How does a small helical protein grip a surface where hydrophobic side chains are interspersed with polar ones? It must cover the greasy groups without stranding the polar ones away from water. That is the problem posed by this site on an SCO family protein from Methylocystis.

Target sequence: MKMQALELPAPARQEATMANFGIAPRLPIWVALSVSLSLVTLAGSRAAQLDTGIVRSELRFVAPEITLTDDARRPVRLDQLLAERRPVIVQFIFTSCTTICGVLTSTLAAARNELSAIGGDYQAISITIDPDYDTPERLHEFAGNFPLDDHWRLLTGRSDDIARVLATFDARFANDAKANHRAYTYLRGAPDQPWVRIEGLINCKQLVSEYRSVVENAHHLH

Starting minibinder, 89 residues: MRRDDRDRKLLQEYVELIAVAFSDDDDEEIAEFIKELYEKSKDDDYDLKRFQKDFYYYFNRFRDRLDPYYRFVARNMLRQLDKDLDRLR

The predicted pose of the binder on its target:
């Protein structure tokens, strides 16, 4: 079953001129209602695309019962990690990609003080899509290039387990090794909240804004 | 994929990465550079090698004013750009 992005309906513009013309010439009411209904339907599909080429959607899934391995070779139960009651950011990386993955990680590092100020105990998780190449040692070397703190975890694992994680997050990567067309950032304010998926590159201000939104939404539901 | 198509695709990826990476900088001269780079990239005659020359020039001009994290990103992008240009040859 496909996961559907939640689309915000845009308000339909009323083309009512009846106040200006007194009601003398009339269109049938059902014609006006039909036009308004059509506009609402079309406007709903546009809410999923931002002007910057970023696509924002919502996902709901159950975290898979999979054990991954961090950059210190410690086992990490992904379902237990994601069950912790704290905000979570998930990104997919691979260490041989220095441009786009470096930007994604640098954006997270640049945002870290503001993320802590908004919801101090967050978890940032980077999961490799290339587990055969990205050993724990390679992840550790990658991490050494960034001044990130103990909120950040880098995970690898068995190829089968990584494939299951990618399928669960609906993270689709093209087979083109040079195309990171699908830069994904996933944010969740609490375990009982939906994930917000951002497809596209986002900057520090955008990341902070999305993070604030998911934290505040989770706060209102307590 | 043809070499010209690969050059154009890579150029667009680098321009987007720079626009994202430096969009938070308050320096007006850096912001003007990003805007000029974006406009140049729309020109069919502007290629990855010309982009490399412009990026090296502006990075050296701005290096000490860049936030340390973005300076690190820019250095990594320049290294990768050298590799991509070598592979296009």
């Amino acid at each position: 079953m496909k996961m559907q992005a939640l689309e915000l309906p845009a308000p339909a513009r009323q083309e009512a001129t009846m106040a200006n013309f007194g009601i003398a010439p009339r269109l049938p009411i059902w014609v006006a209602l039909s036009v308004s209904l059509s506009l609402v339907t079309l406007a709903g599909s546009r809410a999923a695309q931002l002007d910057t080429g970023i696509v924002r959607s919502e996902l709901r899934f159950v975290a898979p019962e999979i054990t991954l391995t961090d950059d210190a070779r410690r086992p990490v139960r992904l379902d237990q990690l994601l069950a912790e009651r704290r905000p979570v950011i998930v990104q997919f990386i691979f260490t041989s990609c220095t441009t786009i993955c470096g930007v994604l990680t640098s954006t997270l590092a640049a945002a870290r003080n503001e993320l802590s100020a908004i919801g101090g105990d967050y978890q940032a998780i980077s999961i490799t899509i290339d587990p055969d190449y990205d050993t724990p040692e390679r992840l550790h070397e990658f991490a050494g290039n960034f001044p990130l703190d103990d909120h950040w975890r880098l995970l690898t694992g068995r190829s089968d387990d990584i494939a299951r994680v990618l399928a669960t997050f609906d993270a689709r990567f093209a087979n083109d090794a040079k195309a990171n067309h699908r830069a994904y950032t996933y944010l969740r304010g609490a375990p009982d909240q939906p994930w917000v998926r951002i497809e596209g590159l986002i900057n520090c201000k955008q990341l902070v804004s999305e993070y604030r939104s998911v934290v505040e939404n989770a706060h209102h539901l307590h | 994929m043809r070499r010209d198509d690969r050059d154009r695709k890579l150029l667009q990826e680098y321009v987007e990465l720079i626009a994202v990476a430096f969009s938070d900088d308050d320096d007006e001269e850096i912001a003007e550079f990003i805007k000029e780079l974006y406009e140049k990239s729309k020109d069919d005659d502007y290629d990855l090698k010309r982009f490399q020359k412009d990026f090296y020039y502006y990075f050296n001009r701005f290096r000490d004013r860049l936030d340390p994290y973005y300076r690190f990103v820019a250095r990594n992008m320049l290294r990768q750009l050298d590799k991509d240009l070598d592979r296009l040859r």

All structures and outcomes here are computed predictions, and none has been measured.

Initially, the binder's helix 1 lies against target T99, I100, V103 and L201, the following loop meets target N203 to K205, and helix 4 reaches target A110 and N145 to P147. Each variant mutates the baseline, the best binder so far.

## Variant 1

What does L17F+D24E+Q80N do?

Result: Computed binding goes down. Binder L17 originally nestles among target T99, I100, V103 and L201, binder D24 hydrogen-bonds to the backbone of target C204, and binder Q80 grazes target T98. Larger side chains at 17 and 24 might fit badly, but the variant has no reliable pose to inspect.

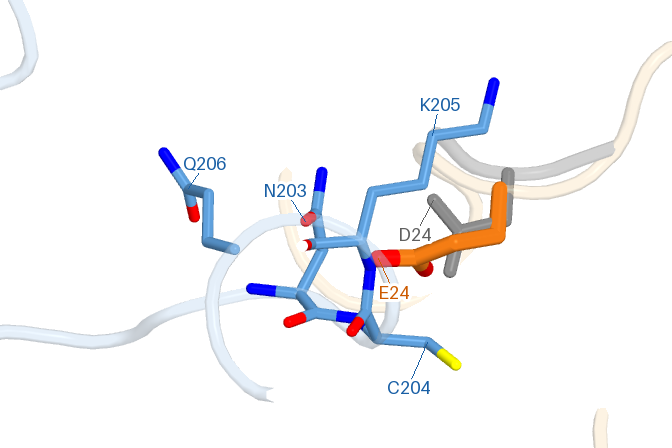
D24E overlaid on the baseline pose near target N203 to Q206, with the old side chain gray, the new orange and target residues blue. These views use one predicted model apiece and draw its polar contacts as dashes; the text follows the consensus of the predictions, so the two can differ.

## Variant 2

How does S23T+F72T+V73L fare?

Result: It is a poorer predicted binder, with no dependable placement. In the baseline, binder S23 hydrogen-bonds to target N203, binder F72 rests on target N145 and F146, and binder V73 skims the surface. Losing the aromatic ring is one possible cause.

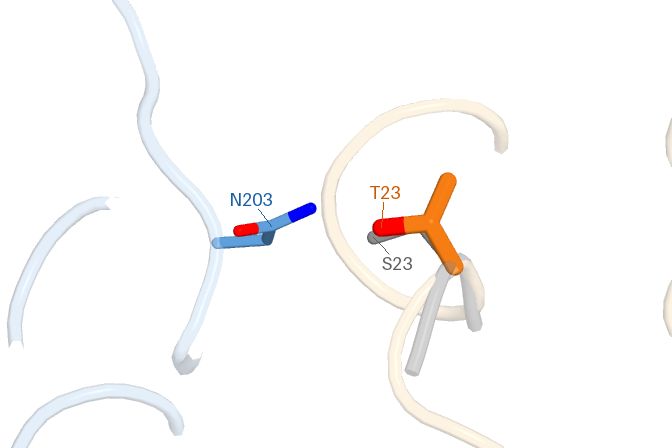
S23T beside target N203, overlaid on the baseline pose.

## Variant 3

What follows from E13D+L17Q, both in helix 1?

Result: The variant underperforms in silico and cannot be placed confidently. Binder E13 has no stable contact to lose, so suspicion falls on glutamine, which brings a polar amide to leucine's largely hydrophobic seat.

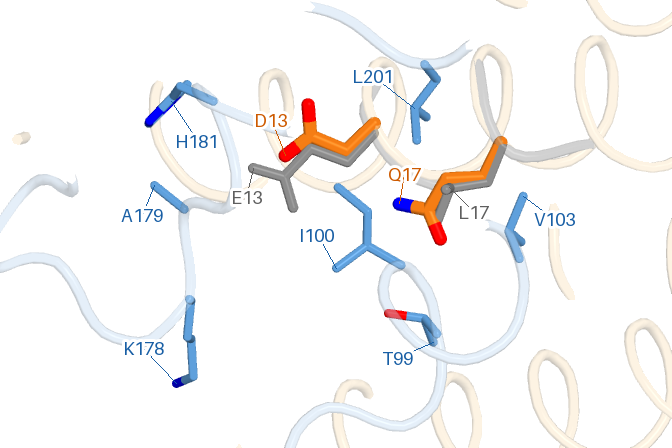
E13D+L17Q on the baseline pose, near target T99, I100, V103 and L201.

## Variant 4

How does the loop respond to S23Y+D24Y?

Result: A weaker binder is expected. Bulky rings replace the small side chains that hydrogen-bond to target N203 and C204. Crowding or lost bonds could be responsible, though no trustworthy pose emerges.

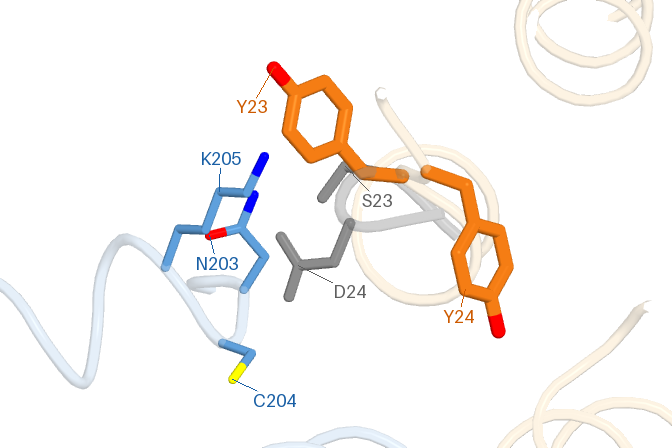
S23Y+D24Y on the baseline pose, beside target N203, C204 and K205.

## Variant 5

What happens with E13F+Y14S+F33M, spanning helices 1 and 2?

Result: Computed binding falls, and the pose is uncertain. Of the binder residues replaced, only Y14 has a steady partner, target T99, which a short serine may fail to reach.

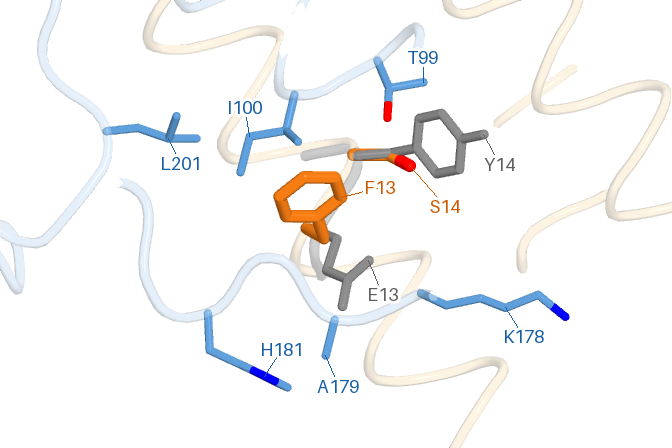
E13F+Y14S on the baseline pose, near target T99, I100 and H181.

## Variant 6

Does E13M+A21S+N76H change the prediction?

Result: Computed binding stays about level, and the baseline is kept. In a shifted pose, binder M13 gains target T99 and I100 and binder H76 meets target G102, while binder position 21 loosens against target V103. Gains and losses may cancel.

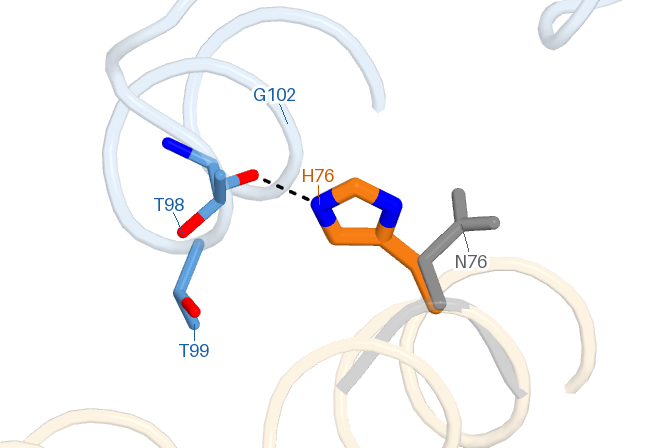
N76H near target T98, T99 and G102, with the old binder overlaid on the new pose.

## Variant 7

How does helix 1 take E13D+E16Q+L17P?

Result: It performs much like the baseline in silico and is not adopted. Although proline usually strains helices, binder P17 still touches target T99, V103 and L201. Binder Q16 leaves target L201, and a backbone hydrogen bond between binder D13 and target T99 may offset the lost bond from binder S23 to target N203.

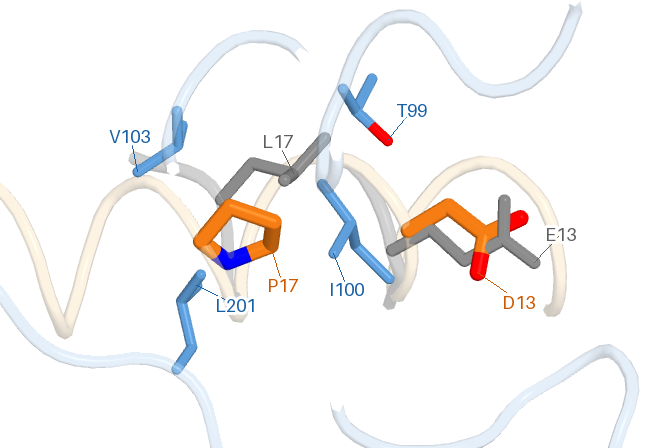
E13D+L17P near target T99, I100, V103 and L201, with the old binder on the new pose.

## Variant 8

Where does L17M+S23A+F72Y lead?

Result: Computed binding rises sharply, making this the baseline. Binder M17 and Y72 keep their predecessors' partners, while binder A23 gives up the hydrogen bond to target N203. The pose shifts, and binder Y69 gains target S106, A109 and F146. This reseating of helix 4 may explain the gain, but no single mutation can claim it.

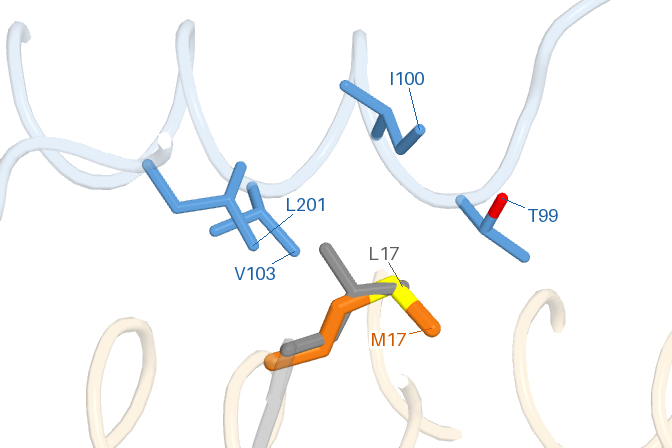
L17M among target T99, I100, V103 and L201.

## Variant 9

What does Y69W+Y72F+V73H do to helix 4?

Result: The modelled interface deteriorates badly, leaving no credible pose. In the baseline, binder Y69, Y72 and V73 all gather around target F146. Earlier designs accommodate phenylalanine at 72, so the added bulk at 69 or 73 seems the likelier problem.

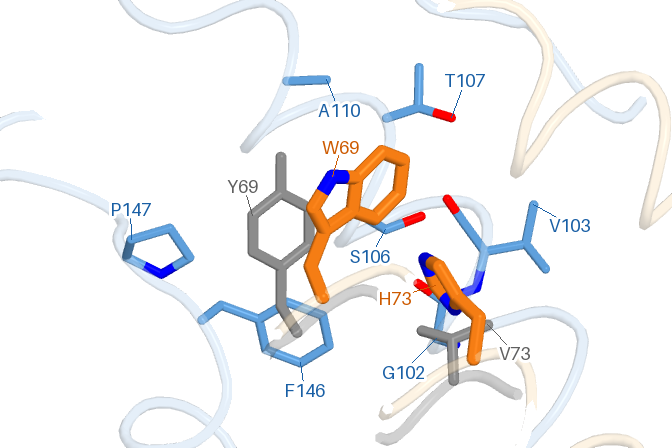
Y69W+V73H on the baseline pose, near target G102, S106, F146 and P147.

## Variant 10

How does E16L+M17D+M77R compare?

Result: It is a far poorer predicted binder, and its placement is unresolved. Binder M17 lies against target T99 and V103, which binder M77 brushes from helix 4. Burying charged aspartate and arginine there would plausibly be costly.

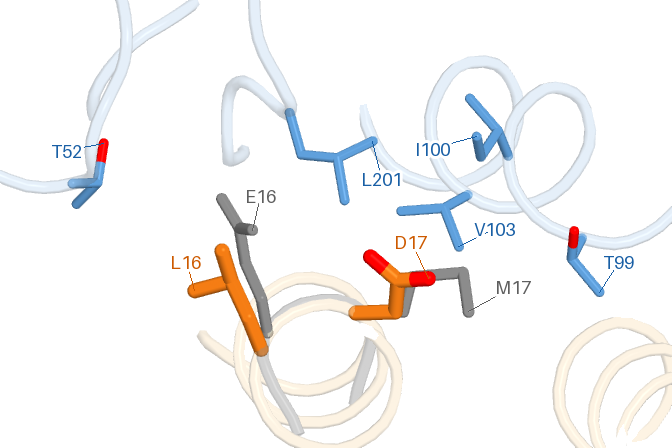
E16L+M17D on the baseline pose, near target T99, I100, V103 and L201.

## Variant 11

What is the effect of Y69F+V73N?

Result: Computed binding drops. Binder F69 keeps most of tyrosine's neighbours, and binder N73 hydrogen-bonds to target S106 and the target G102 backbone but loses valine's contact with target F146. The new bonds may not repay the cost of taking an amide out of water.

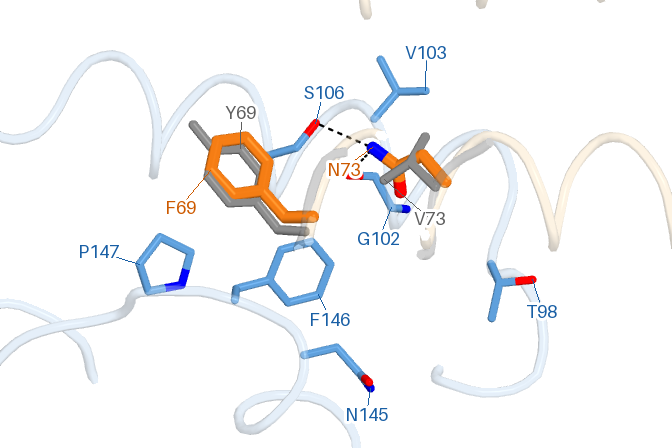
Y69F+V73N near target G102, S106, F146 and P147.

## Variant 12

What comes of K35E+Y70K+M77L?

Result: This variant greatly outperforms the baseline in silico and replaces it. Binder L77 settles onto target T99, which methionine only brushed, while binder E35 and K70 have no steady partners. As the pose moves, binder Y69 hydrogen-bonds to the backbone of target A110, and binder M17 leaves target L201. A snugger helix 4 may help, as may the altered charges.

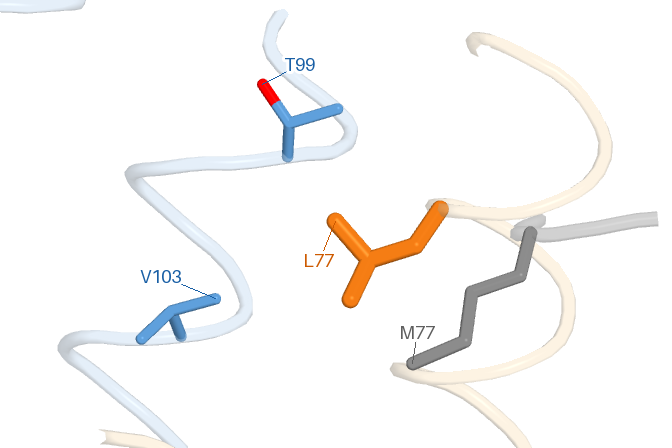
M77L beside target T99 and V103.

## Variant 13

What about D45E+L81A, in a loop and helix 4?

Result: Predicted binding is essentially unchanged, so the baseline stands. The pose shifts, but neither position engages the target steadily before or after.

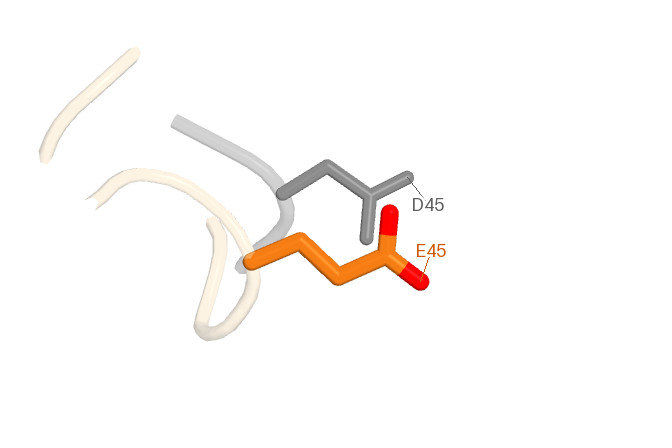
D45E, with no target residue near enough to draw.

## Variant 14

How does E13F+E16L play out in helix 1?

Result: The modelled interface is about as good, and neither mutation is retained. Binder F13 keeps target H181 and adds target I100, which binder M17 loses, suggesting a mere exchange. Binder L16 stays on target L201, and binder Y38 reaches target R46.

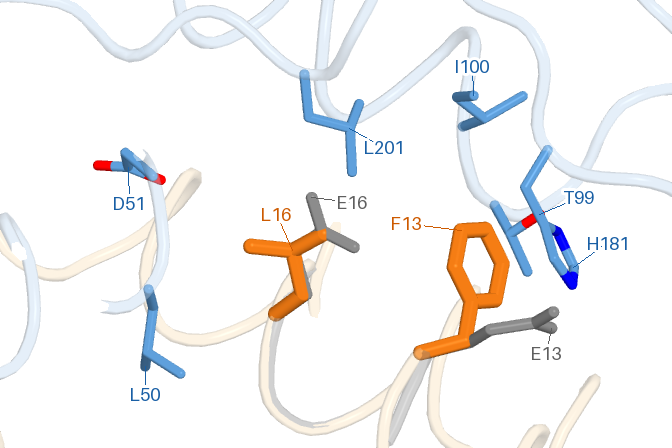
E13F+E16L near target I100, H181 and L201, with the old binder on the new pose.

## Variant 15

What does E13F+K42L+D44P bring?

Result: Computed binding holds steady, and so does the baseline. Again binder F13 gains target I100 as binder M17 loses it. Binder positions 42, in helix 2, and 44, in a loop, remain without stable contacts.

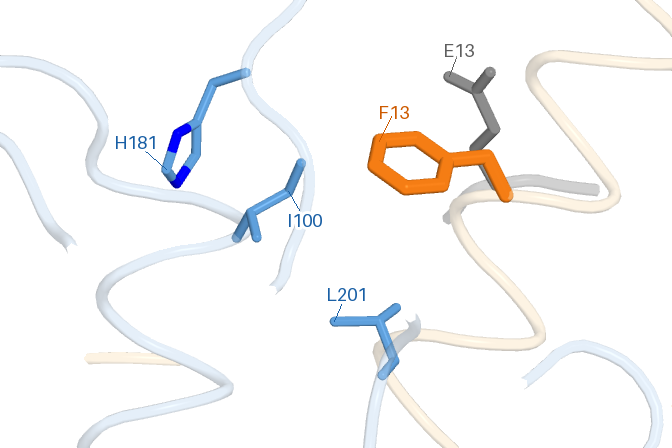
E13F near target I100, H181 and L201.

## Variant 16

How does E16L+A21L perform?

Result: It is expected to be a stronger binder and becomes the baseline. Binder L16 spans target T52 and L201, while binder L21 only grazes target V103 and S106. Binder A23, E35 and Y38 gain target N203, A43 and R46, respectively. Since E16L brings no net gain alongside E13F, the benefit may depend on this pairing and its shifted pose.

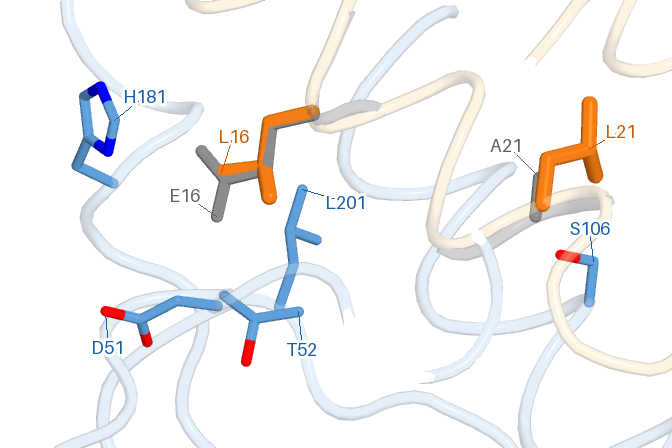
E16L+A21L near target T52, S106 and L201, with the old binder on the new pose.

## What this target wants

Variant 16 is the best design overall, a far better predicted binder than the start, with a confidently modelled interface. It carries E16L+L17M+A21L+S23A+K35E+Y70K+F72Y+M77L.

Final sequence: MRRDDRDRKLLQEYVLMIAVLFADDDDEEIAEFIEELYEKSKDDDYDLKRFQKDFYYYFNRFRDRLDPYKRYVARNLLRQLDKDLDRLR

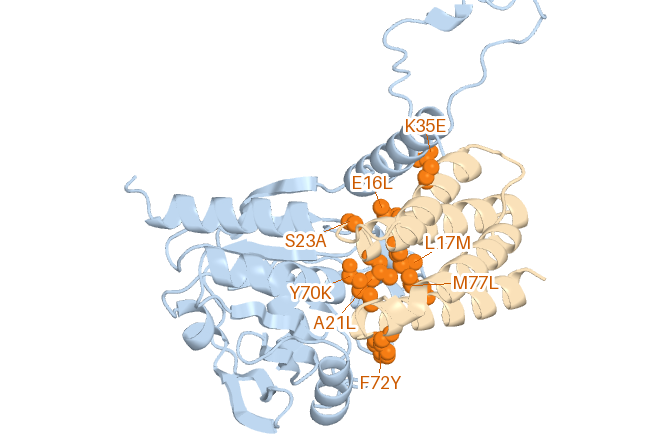
The final complex, with the target pale blue, the binder pale orange and mutated side chains as orange spheres.

Because the mutations come in groups, individual preferences are inferences. On helix 1, the predictions favor nonpolar side chains: binder L16, M17 and V20 together cover target T52, T99, V103 and L201. In the adjoining loop, compact A23 and D24 meet target N203 and C204. On helix 2, binder Y38 lies against target R46 and L50, and binder E39 forms a salt bridge with that arginine.

On helix 4, they favor tyrosines at 69 and 72, which contact target F146 while hydrogen-bonding to the target's A110 backbone and N145, respectively. Aliphatic binder V73 and L77 complete the cover over target V103.

The predictions discourage combinations that put polar or charged groups at binder positions 17, 73 or 77, enlarge residues 23, 24 or 69, or strip the rings from 14 or 72. They favor a close nonpolar fit, which extra hydrogen bonds do not necessarily replace.